# Mutating a nanobody against ribonuclease P protein

The target is the ribonuclease P protein component of Streptococcus agalactiae serotype Ia.

Target sequence: MKKTYRVKSDKDFQMIFSRGKNVANRKFVIYYLEKEQKHFRVGISVSKKLGNAVVRNAIKRKIRHVLLSQKTALQDYDFVVIARKGVEELDYQALEKNLIHVLKIAGLI

Starting nanobody, numbered sequentially along the chain: QVQLQESGGGLVQPGGSLRLSCAASGFNIGDYLMSWVRQAPGEGREWVSSILTGFDLTYYADSVKGRFTIARDNVKNTLYLLMDSLKSDDTAVYYCAKTGRGPNGKRSETYWGQGTQVTVSS

In silico complex, binder last:
Amino acid sequence: MKKTYRVKSDKDFQMIFSRGKNVANRKFVIYYLEKEQKHFRVGISVSKKLGNAVVRNAIKRKIRHVLLSQKTALQDYDFVVIARKGVEELDYQALEKNLIHVLKIAGLI
Amino acid sequence: QVQLQESGGGLVQPGGSLRLSCAASGFNIGDYLMSWVRQAPGEGREWVSSILTGFDLTYYADSVKGRFTIARDNVKNTLYLLMDSLKSDDTAVYYCAKTGRGPNGKRSETYWGQGTQVTVSS
């Protein structure tokens, strides 16, 4: 996923959290902020509670693959995907199903 | 019923350190975005740091990164800001803020404390 599609600065994360809307299911929390822009930007956050760096990077990679598959359907907002406890135990197919579900609840797709 | 009580401000020399505390009552800080925001005389409010306490995800303004540390104690229901290498530009009233997760699809709401004065001068 290109750099321009990433939420990078701590200020941008904070703005999304403090001013945005949020939704959750059992596996994910989504914070999102509607704004005028050319395309979406996404941040991915995985707590150290979910595992070591290898485990967390694997979770992030799976999340990025799902988001890439939804690229043309995603609203052009800033959003943050936060993995909840239990995501580390999911295979790709289960993770995909849960992430698509919460993205639909958020109205991001 | 929601209360935020900041403390630990004071007068300090440049290069010094302070620890600010924010005692919370009426809610569990573990469920919220907790923030420090400061306001210098004649200036607008400047965001300093936040912690999404349920996930231990921390965020810092560029002006304080590497010098300030946000922390929490869920047993004491208290938020902290550890400030090192203080500069005159850090002089401000520091506010603790609680931002709630709204219900699905609703915007978050923010509650502010009363503030504590930090003055950095030689």
């Amino acid at each position: 996923m290109k750099k321009t599609y990433r939420v990078k600065s701590d200020k941008d994360f904070q703005m999304i959290f403090s001013r945005g809307k949020n939704v959750a299911n059992r596996k994910f929390v989504i914070y999102y902020l509607e704004k005028e822009q050319k395309h979406f930007r996404v941040g991915i956050s995985v707590s150290k509670k979910l595992g070591n760096a290898v485990v967390r990077n694997a979770i992030k990679r799976k999340i990025r693959h799902v988001l890439l598959s939804q690229k043309t359907a995603l609203q052009d907002y800033d959003f943050v995907v936060i993995a909840r406890k239990g995501v580390e135990e999911l295979d790709y197919q289960a993770l995909e199903k849960n992430l698509i579900h919460v993205l639909k609840i958020a109205g991001l797709i | 019923q929601v209360q935020l009580q900041e403390s630990g401000g004071g007068l300090v020399q440049p290069g010094g350190s302070l620890r600010l505390s924010c005692a919370a009552s009426g809610f569990n800080i573990g469920d919220y975005l907790m923030s420090w925001v400061r306001q210098a005389p004649g200036e607008g409010r400047e965001w300093v740091s936040s912690i999404l306490t349920g996930f231990d995800l921390t965020y810092y303004a560029d002006s304080v990164k590497g010098r300030f540390t946000i922390a929490r104690d869920n047993v004491k229901n208290t938020l902290y800001l550890l400030m090192d290498s203080l500069k005159s530009d850090d002089t401000a009233v520091y506010y603790c803020a609680k931002t709630g997760r709204g219900p699905n699809g609703k915007r978050s709401e923010t509650y502010w404390g009363q503030g504590t004065q930090v003055t950095v001068s030689s």

All structures and all effects of mutations are inferred from computational predictions, not measured.

## Phe55His + Tyr59Arg + Arg101Phe

The Phe55His + Tyr59Arg + Arg101Phe design is compared with the starting nanobody, and its predicted binding is far worse. Originally, binder Phe55 rests against target Ile82, Tyr59 covers target Asp10, Phe13 and Phe17, and Arg101 hydrogen-bonds to target Asn22. The mutant cannot be placed reliably. Putting a charge against two phenylalanines is a plausible cost, but the three effects cannot be separated.

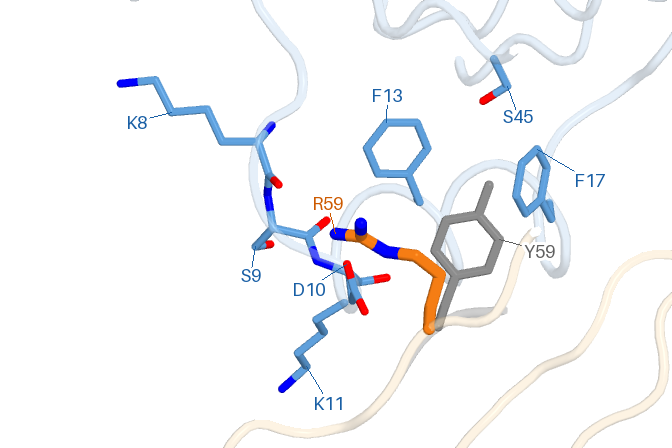
Tyr59Arg laid onto the earlier pose, with the old side chain gray, the new one orange, and target residues, including Asp10, Phe13 and Phe17, blue. The close-ups each come from a single predicted structure, whose polar contacts are dashed; some don't hold up in repeat predictions, and the text doesn't count them.

## Ser50Asp

In the model, Ser50Asp lowers affinity sharply. Binder Ser50, in CDR2, only grazes target Gln14, and with aspartate no dependable pose emerges. A carboxylate may be hard to accommodate so near the nonpolar part of the interface, where it would have to shed water.

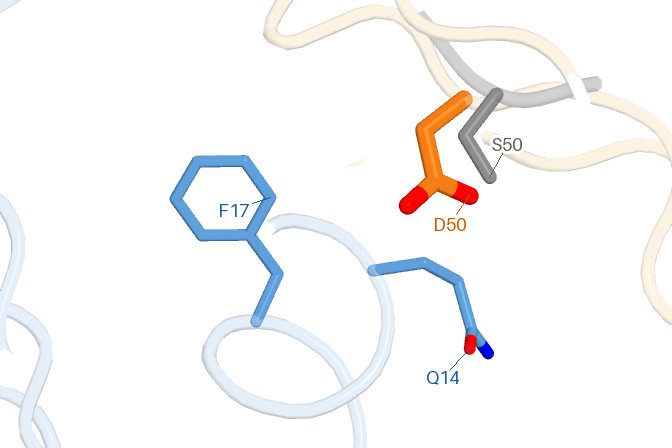
Ser50Asp with target Gln14 and Phe17.

## Leu52Trp

Introducing Leu52Trp is expected to weaken binding greatly. The CDR2 leucine nestles against target Phe17 and Tyr31, where a helix meets a strand. The tryptophan design has no trustworthy pose, but its much larger ring system probably exceeds the available space.

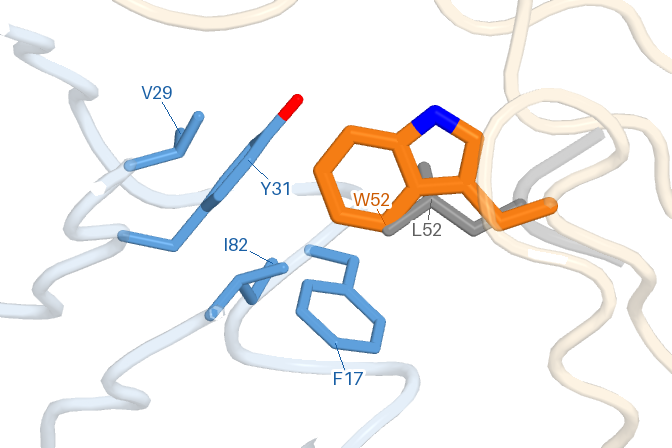
Leu52Trp with target Phe17, Val29, Tyr31 and Ile82.

## Leu33Ile

Set against the running best, still the starting nanobody, Leu33Ile is predicted to bind worse. In CDR1, leucine touches target Phe17 and Ser18, whereas isoleucine touches Phe17 and Tyr31. Binder Leu52 loses target Tyr31 and binder Thr99 loses target Ser18, although binder Ser108 gains a hydrogen bond to the Phe17 backbone. Branching closer to the main chain seems to disturb the neighbors' fit.

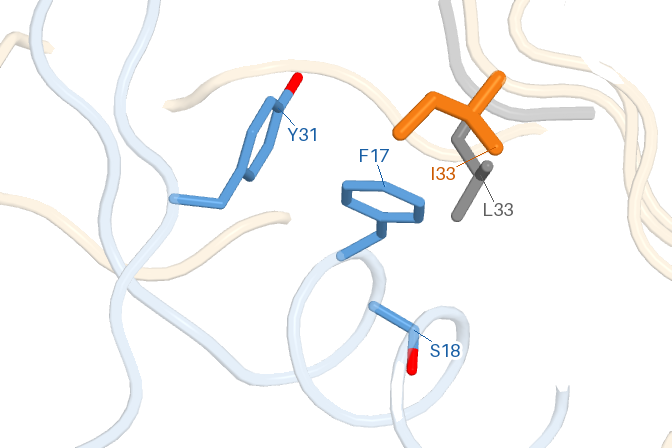
Leu33Ile with target Phe17, Ser18 and Tyr31.

## Asp56Gln

The computed effect of Asp56Gln is lower affinity. The CDR2 aspartate forms a salt bridge with target Lys49, while neutral glutamine merely lies against it. Binder Arg72 is no longer close to that like-charged lysine, but this relief apparently does not repay the lost ion pair.

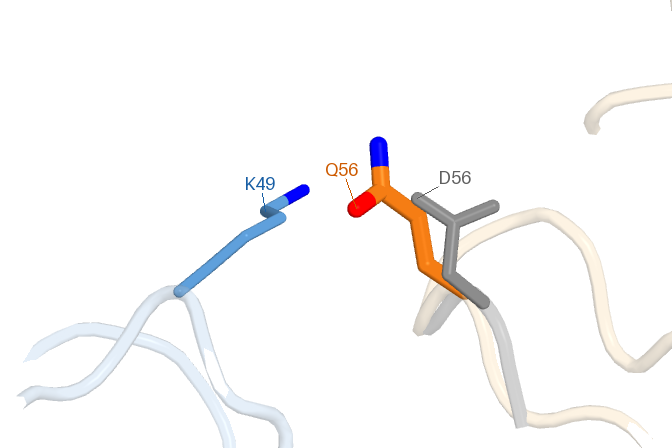
Asp56Gln with target Lys49.

## Gly102Asp

Introducing Gly102Asp is predicted to strengthen binding greatly, and this design becomes the running best. The CDR3 glycine brushes target Asn22. Aspartate finds no lasting partner, and binder Arg101 loses its hydrogen bond to Asn22, so the contacts do not explain the gain. Replacing glycine may restrain the loop, or a negative charge may suit a target rich in lysine and arginine.

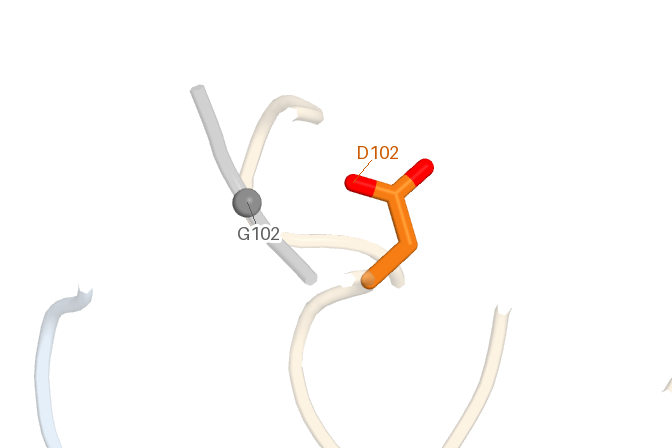
Gly102Asp, with the old binder laid onto the new pose and no target residue near enough to draw.

## Asp56Gln + Tyr59Val + Pro103Leu

Compared with the running best, which now carries Asp102, Asp56Gln + Tyr59Val + Pro103Leu has far worse modelled binding. Gln56 again forfeits the salt bridge to target Lys49. Val59 reaches target Asp10 and Phe13 but not Phe17, which also exchanges binder Leu52 for Leu57. In CDR3, Leu103 gains a backbone hydrogen bond to target Asn22, but the CDR2 losses appear to outweigh any benefit.

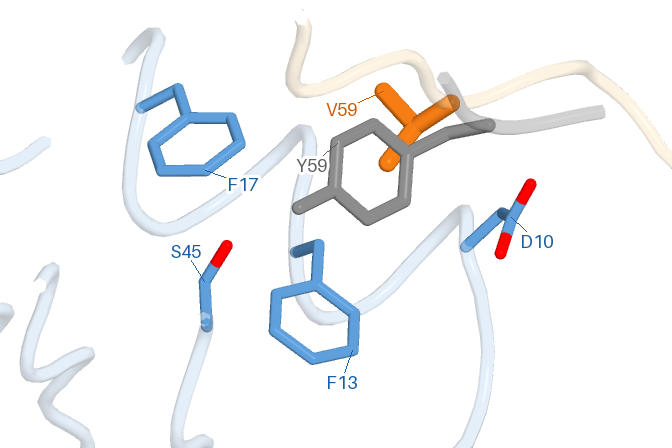
Tyr59Val with target Asp10, Phe13, Phe17 and Ser45.

## Gly30Asn + Pro103Val

Together, Gly30Asn + Pro103Val raise predicted affinity, and both are carried forward. Binder position 30, in CDR1, has no persistent contact before or after. Val103 makes a backbone hydrogen bond to target Asn22 that proline did not. Leucine did the same, perhaps because both have the amide hydrogen that proline lacks.

Elsewhere, the binder's Gly54 backbone bonds to target Lys49, and its Phe55 and Asn104 both engage target Arg84. Valine offers the more visible explanation, but neither mutation is tested alone.

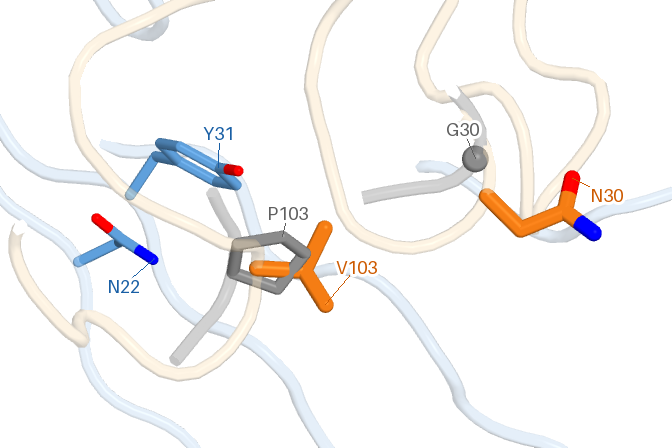
Pro103Val and Gly30Asn with target Asn22 and Tyr31.

## Gly54Ala

Introducing Gly54Ala is expected to leave binding about the same, and the CDR2 glycine is retained. Its backbone hydrogen bond to target Lys49 dwindles to a light touch with alanine. Binder Phe55 and Asn104 release target Arg84, while binder Leu57 gains target Ile82. Either these changes balance or the lost contacts contribute little.

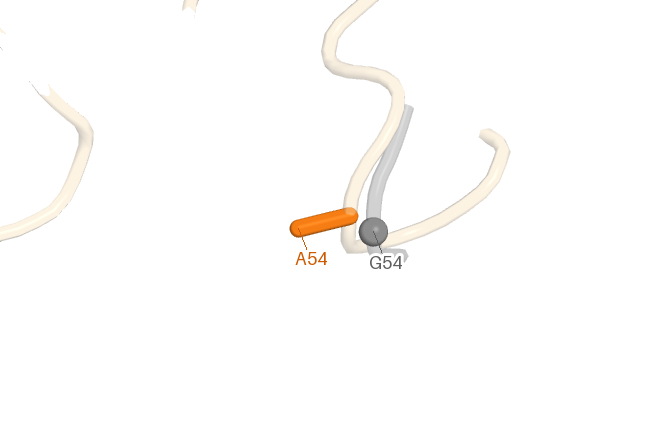
Gly54Ala, with no target residue near enough to draw.

## Arg101Lys

Weighed against the running best, Arg101Lys is computed to bind worse. The CDR3 arginine skims target Gly20, Lys21 and Asn22, and lysine skims only Asn22. Contacts rearrange elsewhere, including loss of the bond from binder Val103 to Asn22. Since the charge is conserved, arginine's reach or broad guanidinium group may help position the loop.

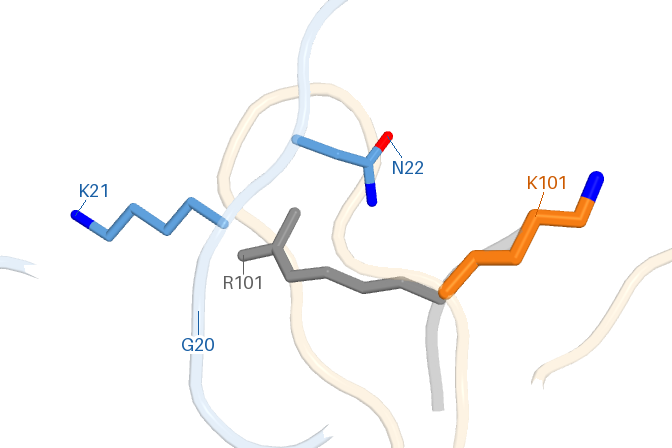
Arg101Lys with target Gly20, Lys21 and Asn22.

## Leu52Ile + Gly105Ile

The modelled consequence of Leu52Ile + Gly105Ile is much lower affinity. Ile52 holds target Phe17 but loses Tyr31, and Ile105 gives up glycine's faint contact with target Asn22. The hydrogen bonds of binder Asp102 and Asn104, to target Asn22 and Arg84 respectively, also disappear. Poorer fit in CDR2, a distorted CDR3, or both could be responsible.

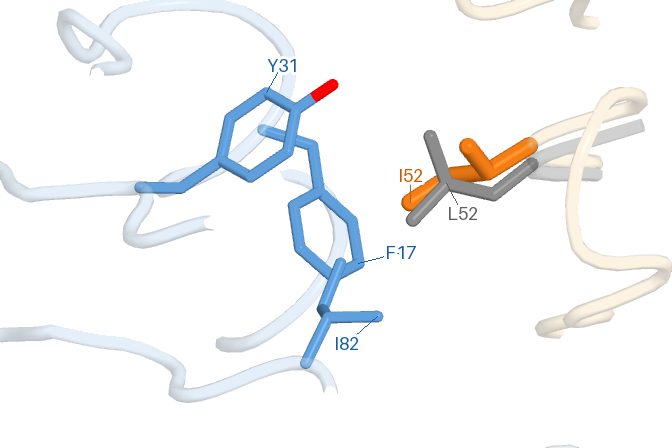
Leu52Ile with target Phe17, Tyr31 and Ile82.

## Asn104Asp

Introducing Asn104Asp is predicted to reduce binding. The CDR3 asparagine hydrogen-bonds to target Arg84, but aspartate, despite its complementary charge, makes no stable contact. Binder Asp102 also trades its backbone bond to target Asn22 for contact with target Lys21. Gly54Ala lost the Arg84 bond without a penalty, so the cost here may lie in loop rearrangement, perhaps from repulsion between the two aspartates.

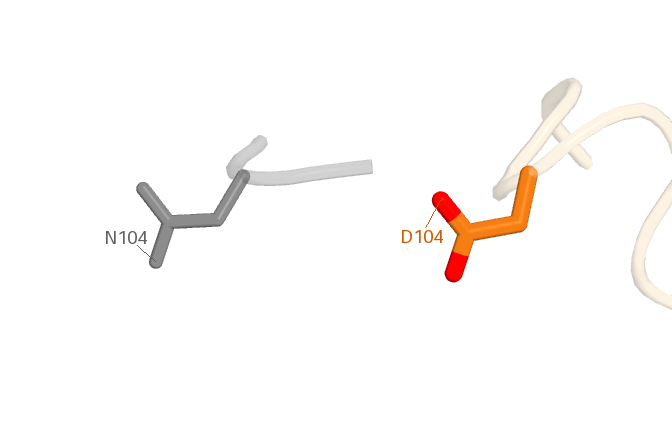
Asn104Asp, with the old binder laid onto the new pose and no target residue near enough to draw.

## Leu52Phe

Next to the running best, Leu52Phe has far worse predicted binding. Phenylalanine keeps leucine's contacts with target Phe17 and Tyr31 and adds Ile82. However, binder Phe55 leaves target Arg84, and binder Val103 loses its bond to target Asn22. As with tryptophan, excess bulk is a likely cause: a side chain can touch more residues while spoiling the overall fit.

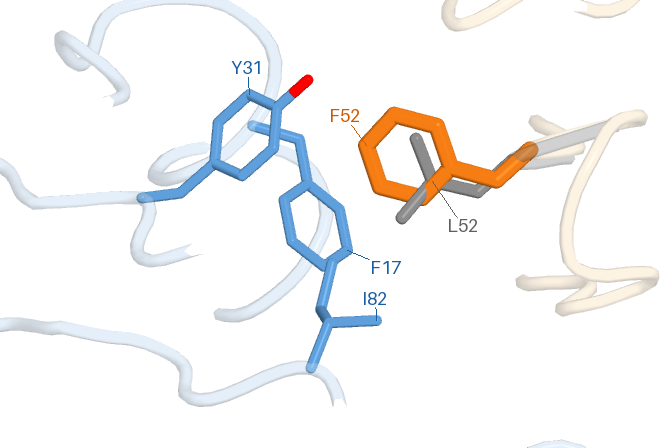
Leu52Phe with target Phe17, Tyr31 and Ile82.

## Leu33Phe + Thr53Ala + Asn104Asp

In combination, Leu33Phe + Thr53Ala + Asn104Asp lower computed affinity. Where Leu33 meets only target Phe17, Phe33 spans Gln14, Phe17 and Ser18. Binder position 53 has no regular partner in either form. Asp104 again loses target Arg84, and binder Phe55 loses target Ser47 and Arg84. Asn104Asp is unfavorable alone and could account for the decline, leaving the other two effects unresolved.

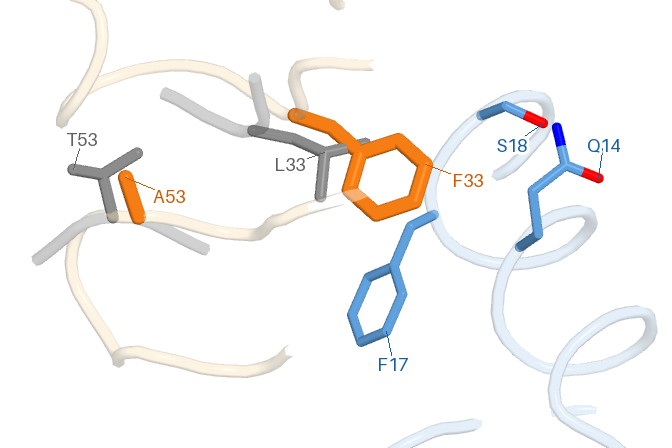
Leu33Phe and Thr53Ala with target Gln14, Phe17 and Ser18.

## Ser50Thr + Asp56Leu + Asn104Asp

Introducing Ser50Thr + Asp56Leu + Asn104Asp is expected to weaken binding severely. Thr50, like serine, scarcely reaches target Gln14. Leu56 lies along target Lys49 but cannot form a salt bridge, and Asp104 exchanges the bond to target Arg84 for a glancing contact with Asn22. Two previously unfavorable changes, neutralizing position 56 and charging position 104, probably compound each other.

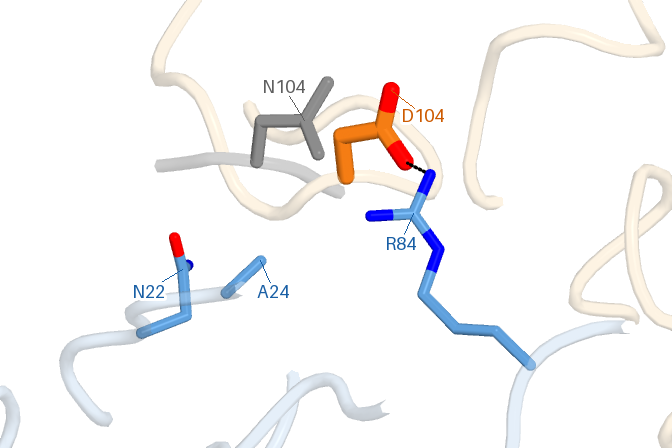
Asn104Asp with target Asn22, Ala24 and Arg84.

## Phe55Met + Tyr59Val + Asp102Met

Against the running best, Phe55Met + Tyr59Val + Asp102Met is modelled as binding far worse. Met55 retains target Ile82 but loses Ser47 and Arg84. Val59 gains target Gln14 but lacks tyrosine's contact with Phe17 and hydrogen bond to Ser45. Met102 leans on target Lys21 instead of bonding to Asn22. The whole pose shifts, plausibly because two aromatic anchors and a favorable aspartate vanish together.

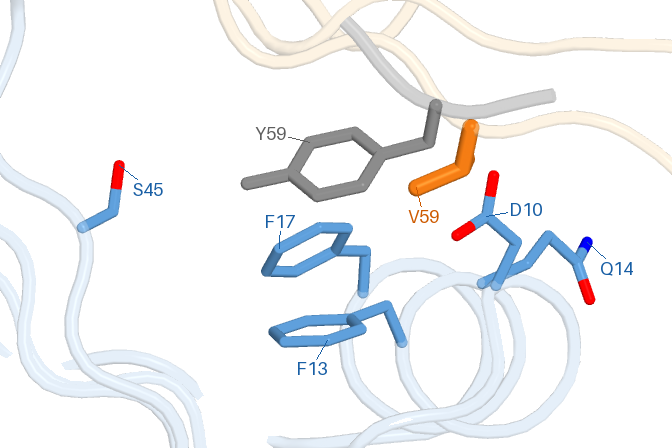
Tyr59Val with target Asp10, Phe13, Gln14, Phe17 and Ser45.

## Phe55Asn + Asn104Ser

The predicted effect of Phe55Asn + Asn104Ser is a steep fall in affinity. Beforehand, Phe55 sits against target Ile82 and Arg84, and Asn104 bonds to that same arginine. The mutant yields no reliable pose. Small polar asparagine is probably a poor substitute for a ring on this surface, though the shorter Ser104 may contribute.

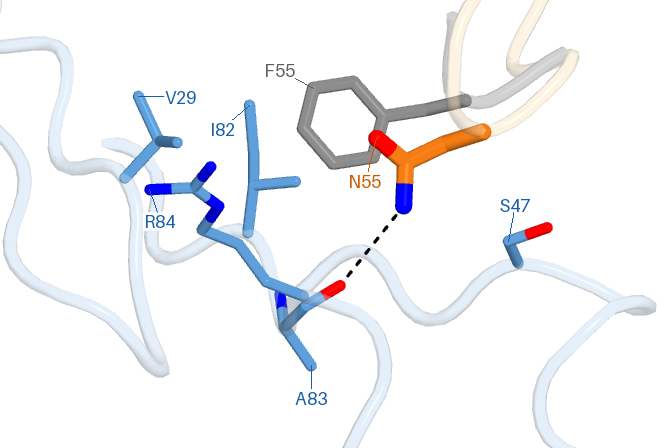
Phe55Asn with target Val29, Ser47, Ile82, Ala83 and Arg84.

## Asn28Thr + Leu33Phe + Thr110Ser

Introducing Asn28Thr + Leu33Phe + Thr110Ser is predicted to improve binding, and all three mutations are kept. Binder positions 28 and 110 have no sustained target contact before or after. Phe33 again extends from target Phe17 to Gln14 and Ser18 along the helix, this time with binder Asn104 in place. Broader coverage by the ring is the likeliest explanation, although no design isolates it.

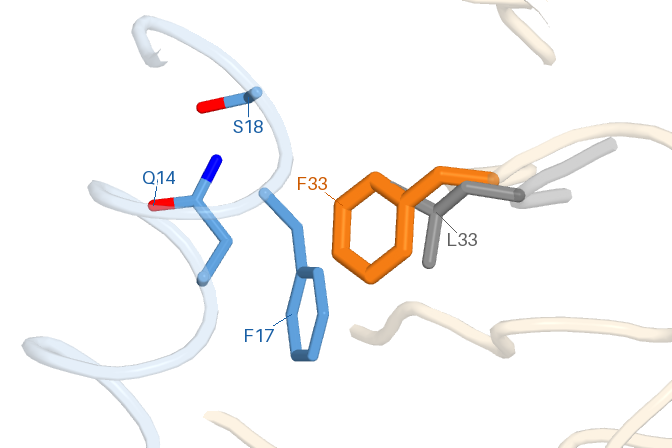
Leu33Phe with target Gln14, Phe17 and Ser18.

## The resulting nanobody

The best design overall carries Asn28Thr + Gly30Asn + Leu33Phe + Gly102Asp + Pro103Val + Thr110Ser. Its predicted binding is far better than the starting nanobody's, and its interface is modelled with confidence.

Final sequence: QVQLQESGGGLVQPGGSLRLSCAASGFTINDYFMSWVRQAPGEGREWVSSILTGFDLTYYADSVKGRFTIARDNVKNTLYLLMDSLKSDDTAVYYCAKTGRDVNGKRSESYWGQGTQVTVSS

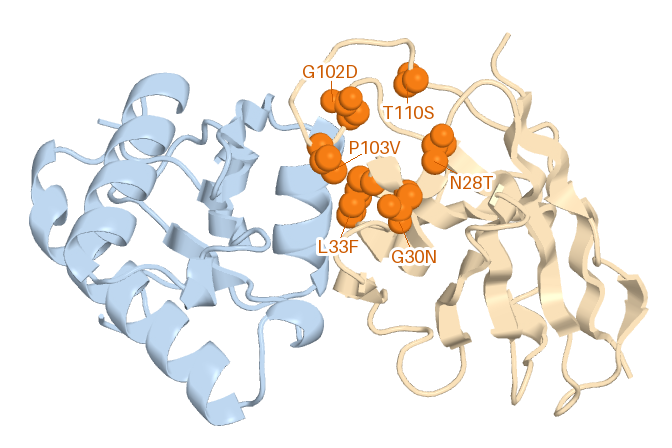
The final complex, with the target pale blue, the binder pale orange and side chains that differ from the start as orange spheres.

## What the predictions favor

The predictions favor closely fitted nonpolar side chains around the target helix bearing Phe17. On the binder, this means leucine at 52, tyrosine at 59 and probably phenylalanine at 33, with Phe55 covering nearby target Ile82 and Arg84. The evidence for these three aromatics comes only from combined mutations. The binder's framework also contributes, though it is never varied: Trp47 lies against the helix, while Lys65 and the Tyr60 backbone engage target Asp10.

At the polar margins, the preferred CDR3 has Arg101, Asp102, Val103 and Asn104. Positions 102 and 103 hold target Asn22 through their backbones, and Asn104 bonds to target Arg84. Aspartate is also favored at binder position 56, although its salt bridge to target Lys49 is not among the final model's contacts.

The predictions argue against aromatic bulk at binder position 52, isoleucine at 33, aspartate at 50 or 104, lysine at 101 and a neutral residue at 56. Every design that replaces Phe55 or Tyr59 also fares far worse, so both rings are best retained.